Engineer: The target is a PRC-barrel domain-containing protein from the Parcubacteria group: MGIKEFFYDNVRYQIDNTKTVGNGGDIDETTFTIFVDKGVPEKFLEGIAVHEIEERKLLKKGHSYVFSHNEAQKKEAEFYEKIYGKDSGVKVLGEEEKVILTITHRRSVSKKSKIISQELENVPPPARPIIDIDNILQVIFDNKRYIIDNTERLIGTLVDIYEKGDGGTIYIDRDVPERFYEGLMLSELVTRKSLKKGLSWREANAEGNKAEEEYLVSEYGAQEGKELIADEMNFQAWKFATEKKEFNLPDGTGHKVIYEKDEILPK

The starting design is an 80-residue minibinder: MRLNFEYFEKLKGRSKEEKEAIIEMWHIAAEMYYEFVKEKGRPLTKSDKKEFKEILYKKFKENFPFLSEDDFLDVLDFFF

Predicted structure:
């Protein structure tokens, strides 16, 4: 535990292993400092530094969080092979991951998209993202890649999903605050998966709600997670209370509708 | 938690009048929920949720006596 110098790619960094760091590692480019959680053993410090440096490089080039993370893990594994021996990279990376999970319980979501992650192959981002959100351009669920489109108002729902091939588009009403995106998308994805398994709508919706609560409480803690759910429900109720009459029923028509109002904004 | 496309698929085969009444029932529930939470000024307790369900059920019986108990439960169970 302490501060140590680390030379990487012709740059002098310092690794600060003295503080609590929620994700196990972070980087401050203005001071060239990599922060590593104080509970992380010495053997992982430089590998984590490689990961943070490489991930940030790719994020700055405009790559997605998931792609950048996976490429950073490859670089980290390569680094571990250089210092611990041939064929050790994936094994040491696995040991590190278990340590990080034990030490930390949070995931950063404000600047990186990672709601429900499975391994992402080298899948390029969409050629033209429909959504201009600083920290949510896409999500991976059940090995499918979804593009997020928040540019239109929806009627009768806050979230809708259009499936196509091995991916699709998740439409989120443009008035929805970003802090509700994770919960709404997860709930809808799980609800649809449950319906495909033959559950009733009520049962499927309950599964979606359960998954959403478990995720948000795990990610943000019981108090903040439940407050997010309560705030989301309040926003939804306000939106439905003000959204009257003029919606397309799904009797063989599209279910995405543009409407001209107005405002919302519960807290 | 939302009224969504999958719910409307469940309503396939219902008359236009029934669908419109069910949609109105959801709007009423959403409006009453929003005002109930605002009036409480705090997160809802289990007791508050039970109180809200009872208020909604009474409102639904009064305004939509031609809809089924299952139609009511879809809405009541949705909020909690």
């Amino acid at each position: 535990m302490g501060i140590k110098e680390f030379f990487y790619d012709n740059v002098r960094y310092q690794i600060d292993n003295t503080k609590t760091v929620g994700n196990g590692g972070d980087i401050d480019e203005t001071t060239f400092t990599i922060f590593v959680d104080k509970g992380v053993p010495e053997k992982f410090l430089e590998g984590i530094a490689v990961h943070e440096i490489e991930e940030r490089k790719l994020l700055k080039k405009g790559h997605s969080y998931v792609f950048s993370h996976n490429e950073a893990q490859k670089k980290e594994a390569e680094f571990y092979e250089k210092i611990y021996g041939k064929d050790s990279g994936v094994k040491v990376l696995g040991e590190e991951e278990k340590v990080i999970l034990t030490i930390t319980h949070r995931r950063s979501v404000s600047k990186k998209s990672k709601i429900i992650s499975q391994e992402l192959e080298n899948v390029p981002p969409p050629a033209r993202p429909i959504i201009d959100i600083d920290n949510i351009l896409q999500v991976i669920f059940d090995n499918k890649r979804y593009i997020i489109d928040n540019t239109e108002r929806l009627i009768g729902t806050l979230v809708d999903i259009y499936e196509k091939g091995d991916g699709g588009t998740i439409y989120i009403d443009r008035d929805v605050p970003e802090r509700f995106y994770e919960g709404l998308m997860l709930s809808e994805l799980v609800t649809r998966k449950s319906l495909k398994k033959g559950l009733s709508w009520r049962e499927a919706n309950a599964e979606g709600n359960k998954a959403e609560e478990e995720y948000l409480v795990s990610e943000y803690g019981a108090q903040e997670g439940k407050e997010l759910i309560a705030d989301e429900m309040n926003f939804q109720a306000w939106k439905f209370a003000t959204e009257k009459k003029e919606f397309n029923l799904p009797d063989g028509t599209g279910h995405k509708v543009i409407y001209e109002k107005d405002e919302i904004l519960p807290k | 938690m939302r009224l969504n496309f999958e719910y409307f698929e469940k309503l396939k085969g219902r008359s236009k009048e029934e669908k419109e009444a069910i949609i109105e029932m959801w709007h009423i529930a959403a409006e009453m929920y929003y005002e109930f939470v605002k009036e409480k000024g705090r997160p809802l307790t289990k007791s508050d949720k039970k109180e809200f369900k009872e208020i909604l059920y009474k409102k639904f019986k009064e305004n939509f006596p031609f809809l089924s108990e299952d139609d009511f439960l879809d809405v009541l169970d949705f909020f909690f």

Where does it sit?

Analyst: Against a mostly helical surface, with target Glu188, Arg192, Trp201 and Arg202 on one part and a largely hydrophobic stretch from Met233 to Phe247 on another. All structures and binding effects here are computed, not measured. Each mutant is made from, and compared with, the incumbent, the best design so far.

Engineer: Binder Lys38, in helix 2, has no steady target contact. If we swap in Lys38Gln, does the predicted hold change?

Analyst: Yes, it weakens, and the complex cannot be placed with confidence. The contacts don't explain why.

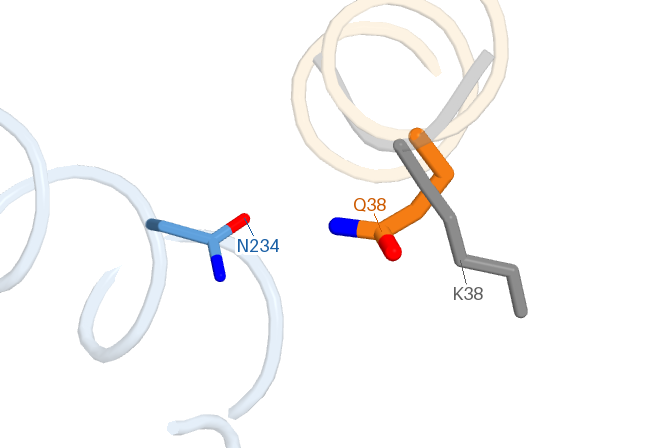
Lys38Gln on the earlier pose near target Asn234, with the old side chain gray, the new one orange and target residues blue. Only one of the repeated predictions is pictured each time, with dashes for its possible hydrogen bonds; the text goes by what most predictions agree on, which may be fewer bonds.

Engineer: Binder His27, in helix 2, rests against target Lys244. Tell me what His27Arg does to predicted affinity.

Analyst: Leaves it about unchanged, so His27 stays. The pose shifts, and arginine still lies against Lys244, where like charges may offset any benefit. Binder Arg2 gains a hydrogen bond to target Asn205, while binder Leu3 leaves target Phe240.

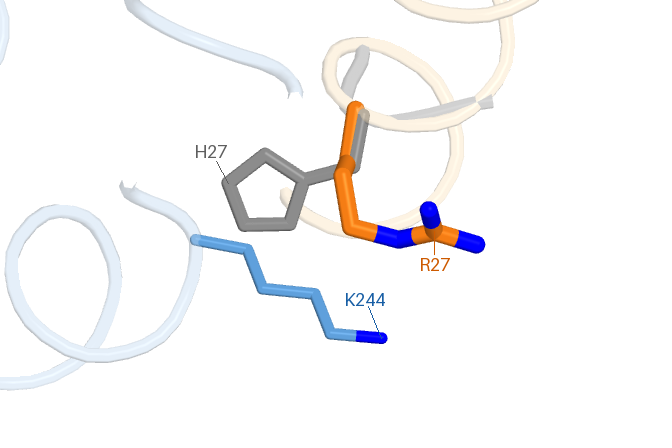
His27Arg and target Lys244, with the old binder laid onto the new pose.

Engineer: Binder Asp70, in helix 4, has a salt bridge and a backbone hydrogen bond to target Arg202. Before I order Asp70Val, does it hurt?

Analyst: Yes, predicted binding suffers, and no reliable pose emerges. Valine cannot pair with arginine's charge, which is the likely cost.

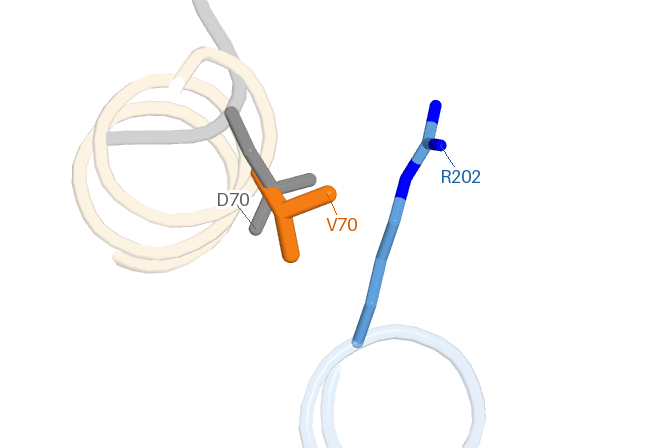
Asp70Val and target Arg202.

Engineer: Back to binder His27, against target Lys244. Gain, loss or no change from His27Pro?

Analyst: A predicted loss, with the placement uncertain. Proline lacks the backbone NH that a helix needs, so it probably distorts helix 2.

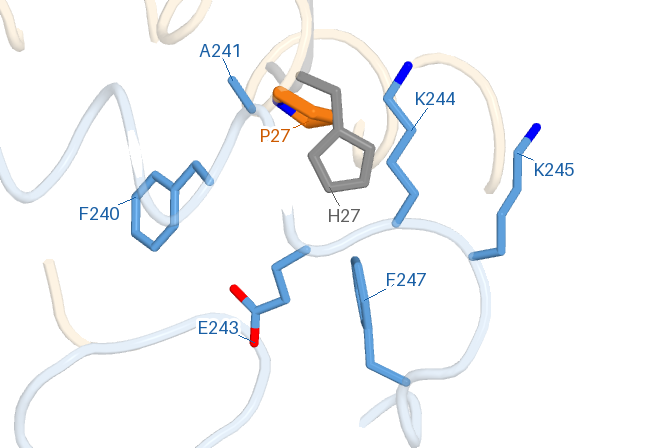
His27Pro on the earlier pose, with target Phe240, Lys244 and neighbors.

Engineer: Binder Glu31, one turn along, touches target Ala241. Will Glu31Pro let the binder engage more strongly?

Analyst: No, less strongly in the prediction, and without a trustworthy pose. Proline presumably disrupts the same helix.

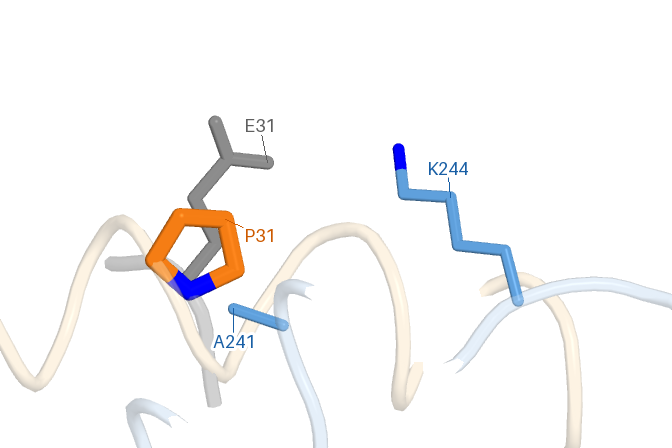
Glu31Pro on the earlier pose, with target Ala241 and Lys244.

Engineer: Binder Pro43 sits in a loop with no lasting target contact. With Pro43Ile, does the binder hold on any differently?

Analyst: Yes, it is predicted to hold better, and this becomes the incumbent. Isoleucine packs against target Glu227 and Ala230, probably reaching surface that proline cannot. The pose also shifts: binder Arg2 hydrogen-bonds to target Asn205, and binder Asn4 and Lys10 meet target Thr157 and Trp201, respectively. The benefit may therefore be spread out.

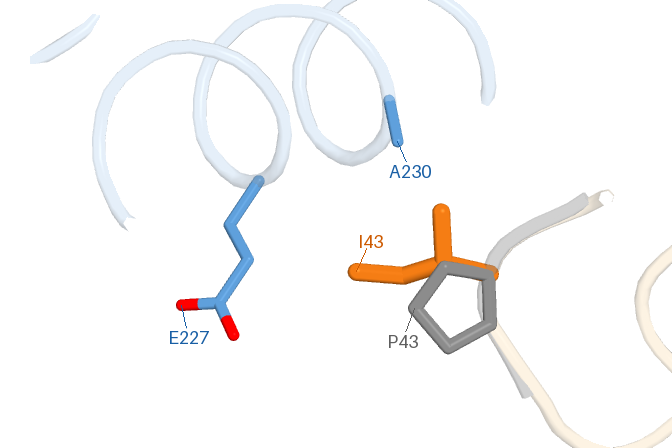
Pro43Ile with target Glu227 and Ala230, the old binder laid onto the new pose.

Engineer: Binder His27 now lies against target Phe240. What does His27Asp do to affinity?

Analyst: Lowers it sharply in the prediction, leaving no dependable pose. A short, negatively charged side chain is probably a poor partner for that aromatic ring.

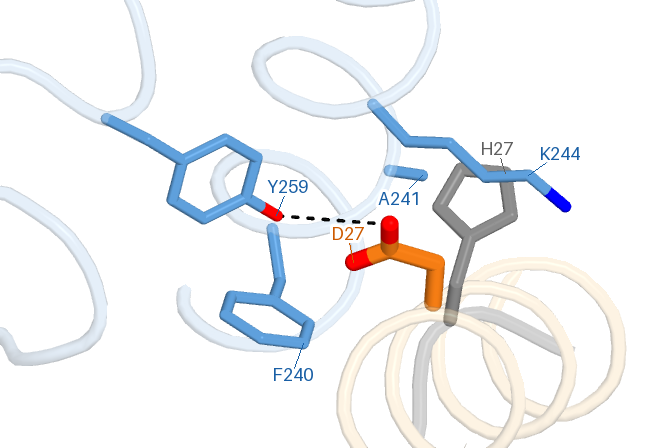
His27Asp with target Phe240, Ala241, Lys244 and Tyr259.

Engineer: Same histidine, same contact with target Phe240. Before His27Tyr goes on the order sheet, does it hurt binding?

Analyst: No, it is predicted to help, and it joins Ile43 in the incumbent. Tyrosine keeps the Phe240 contact and adds a hydrogen bond to target Glu243. A ring with a polar tip seems to suit this mixed surface.

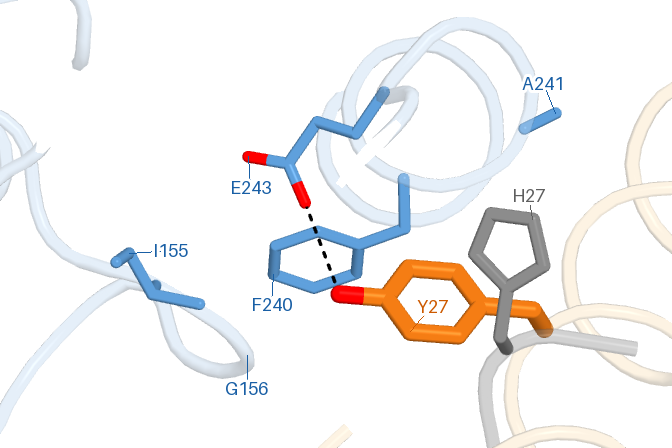
His27Tyr with target Phe240, Glu243 and neighbors.

Engineer: Binder Phe5, in helix 1, only grazes target Asp160. Gain, loss or no change from Phe5Ser?

Analyst: A predicted gain, and we keep it. Serine hydrogen-bonds to target Asp160 and Arg192, and its backbone also bonds to Asp160. A small hydroxyl apparently fits among these charges better than a bulky ring. Meanwhile, binder Phe8 reaches target Ser64, and binder Tyr27 bonds to the backbone of target Gly156.

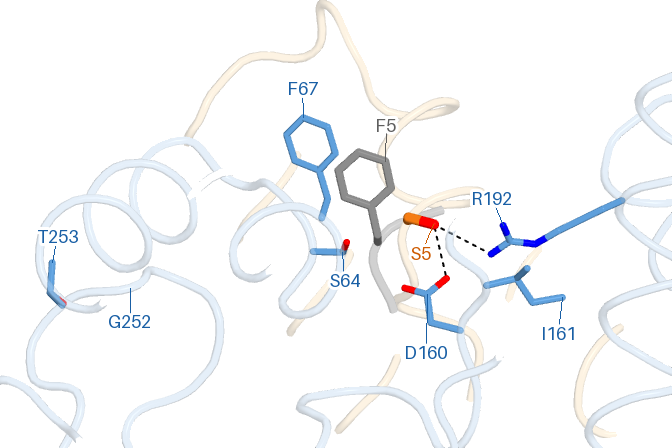
Phe5Ser with target Asp160, Arg192 and neighbors.

Engineer: Binder Asp74, in helix 4, leans on target Trp201. Will Asp74Gly strengthen the engagement?

Analyst: No, it is predicted to be far weaker, with no well-defined pose. Glycine removes the side chain touching Trp201 and may also loosen the helix.

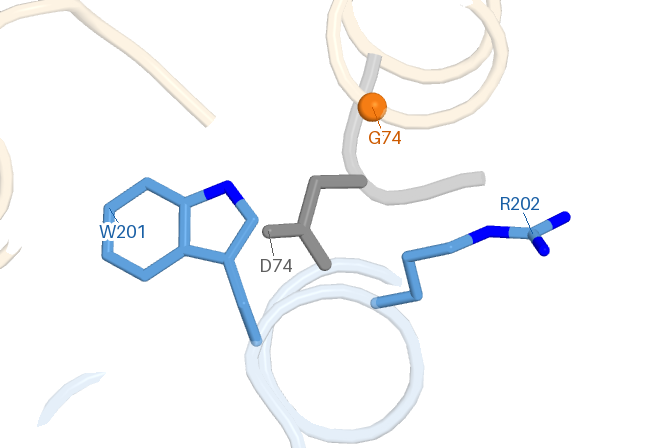
Asp74Gly with target Trp201 and Arg202.

Engineer: Binder Tyr27 now hydrogen-bonds to target Gly156 and Glu243 and packs against Phe240, Glu243, Lys244, Leu249 and Pro250. Does swapping in Tyr27Leu change the hold?

Analyst: Yes, the modelled hold weakens, so tyrosine stays. Leucine touches only target Phe247 and loses both hydrogen bonds. Hydrophobicity alone seems insufficient without tyrosine's reach and hydroxyl.

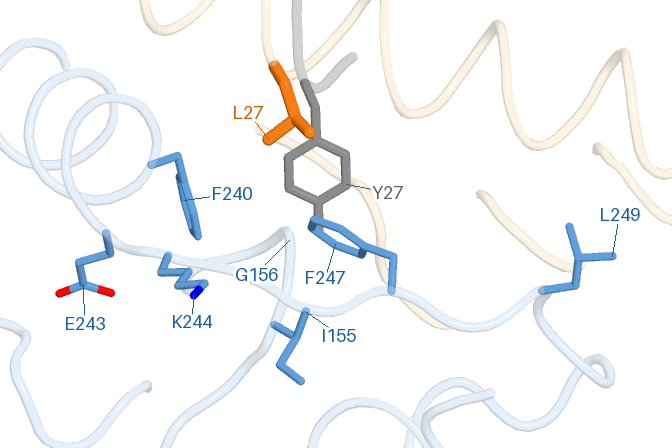
Tyr27Leu with target Gly156, Phe240, Glu243, Phe247 and neighbors.

Engineer: Binder Ile43 contacts target Glu227 and Ala230. Tell me what Ile43Arg does to affinity.

Analyst: Leaves the prediction about where it was, so Ile43 remains. Arginine keeps Ala230 and trades Glu227 for a salt bridge with target Asp231, while binder Phe8 leaves target Ser64. Reaching this patch may matter more than the exact chemistry.

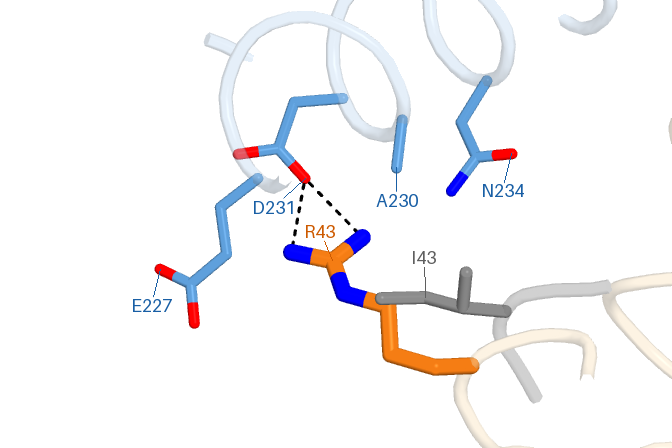
Ile43Arg with target Glu227, Ala230, Asp231 and Asn234.

Engineer: Binder Met1, in the opening loop, packs against target Gly156 and Phe240, and its backbone bonds to Thr157 and Gln236. Before I order Met1Gly, does it hurt?

Analyst: Yes, computed binding suffers. The backbone bonds survive, but the packing goes, suggesting that the side chain matters in its own right. The pose shifts too: binder Asp74 gains a salt bridge with target Arg202, and binder Phe8 loses target Ser64.

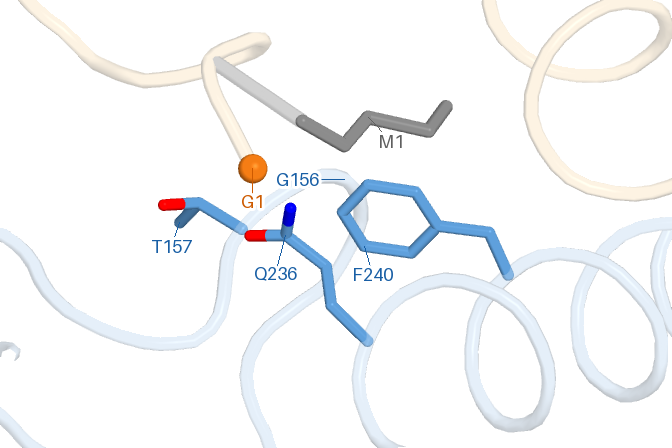
Met1Gly with target Gly156, Thr157, Gln236 and Phe240.

Engineer: Binder Ser5 hydrogen-bonds to target Asp160 and Arg192. Gain, loss or no change from Ser5Lys?

Analyst: A predicted loss. Lysine only brushes target Asp160, Tyr162 and Arg192, the hydrogen bonds vanish, and binder Phe8 leaves target Ser64. Like phenylalanine, it is probably too large here, even though its charge complements Asp160.

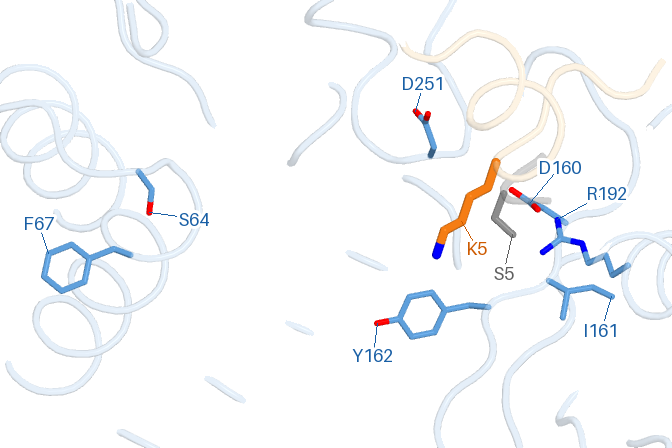
Ser5Lys with target Asp160, Tyr162, Arg192 and neighbors.

Engineer: Binder Ala30, in helix 2, lightly touches target Ala237 and Phe240. Will Ala30Met let it engage more strongly?

Analyst: No, much less strongly in the prediction. Methionine packs against target Gln236, Ala237 and Phe240, and binder Trp26, Tyr34 and Asp70 gain contacts. But binder Met1 loses target Gly156 and its backbone bonds to Thr157 and Gln236. The added bulk probably crowds out the binder's N-terminus.

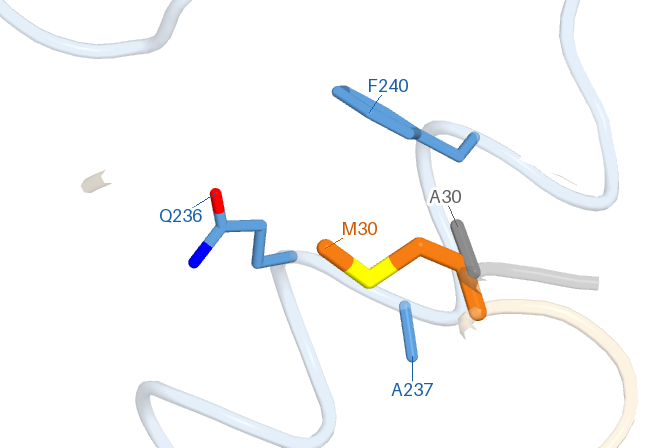
Ala30Met with target Gln236, Ala237 and Phe240.

Engineer: Binder Phe8, in helix 1, rests on target Ser64. If we swap in Phe8Met, is the hold any different?

Analyst: Not really; it is predicted to be much the same, and Phe8 stays. Methionine makes no steady target contact, so touching Ser64 probably contributes little.

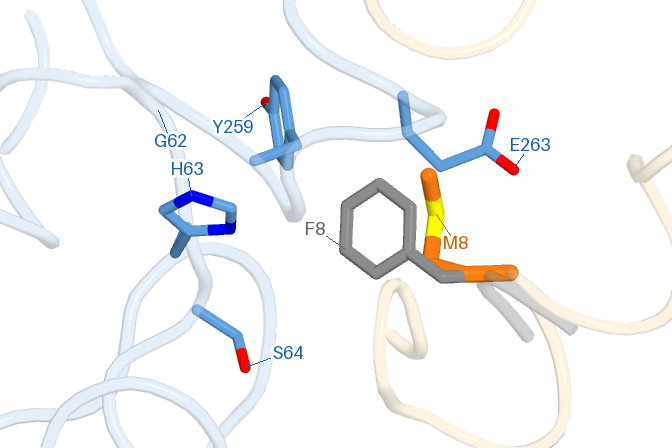
Phe8Met with target Ser64 and neighbors.

Engineer: Binder Phe79, in helix 4, packs against target Met233. What does Phe79Trp do to affinity?

Analyst: Raises it in the prediction, giving a new incumbent. Tryptophan keeps Met233 and extends to target Gln236 and Ala237, so its larger ring likely covers more of that helix. Binder Met1 also packs against target Thr157, and binder Arg2 gains a hydrogen bond to target Thr191.

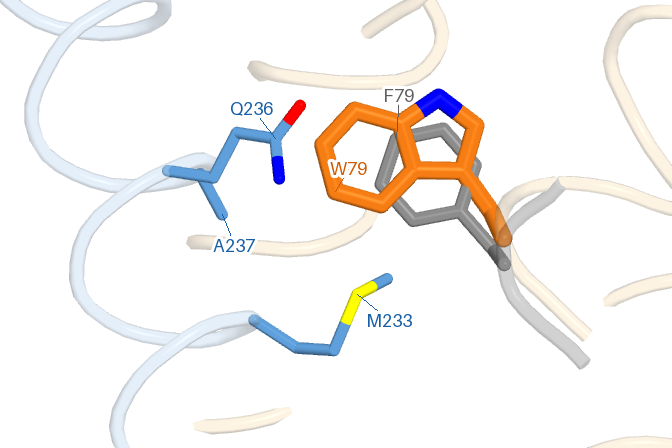
Phe79Trp with target Met233, Gln236 and Ala237.

Engineer: Which design is best overall?

Analyst: That one, Phe5Ser + His27Tyr + Pro43Ile + Phe79Trp. It is predicted to bind far better than the start, with a confidently modelled interface: MRLNSEYFEKLKGRSKEEKEAIIEMWYIAAEMYYEFVKEKGRILTKSDKKEFKEILYKKFKENFPFLSEDDFLDVLDFWF

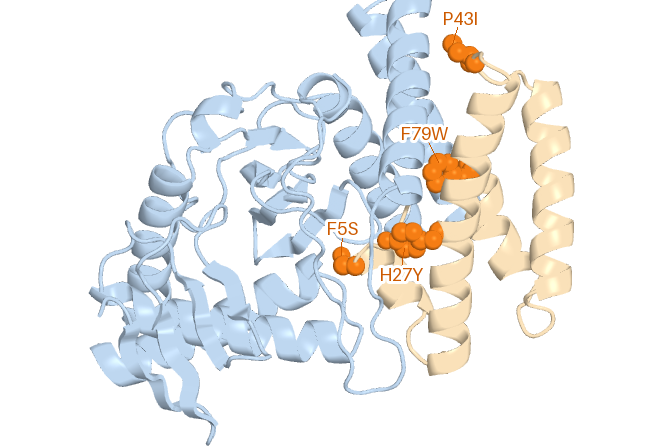
The whole final complex, target pale blue and binder pale orange, with side chains that differ from the start as orange spheres.

Engineer: So what does this target want from a binder?

Analyst: At the binder's N-terminus, the predictions favor methionine at position 1, packing against target Gly156 and Phe240, and a small hydroxyl at 5, bonding to Asp160 and Arg192. Along helix 2, they favor tyrosine at 27, covering target Phe240 and bonding to Gly156, and a small residue at 30. At 43, isoleucine or arginine can reach target Ala230. In helix 4, they favor tryptophan at 79, over target Met233, Gln236 and Ala237, and keeping the aspartates at 70 and 74, near Trp201 and Arg202.

Binder Arg2, Glu6 and Asp77 form modelled salt bridges with target Glu188, Arg192 and Arg202, respectively, though none was varied. Position 8 tolerates methionine, while Lys38 is best kept, for reasons that remain unclear. The predictions argue against proline within helix 2, glycine at 1 or 74, valine at 70, aspartate or leucine at 27, and bulk at 5 or 30.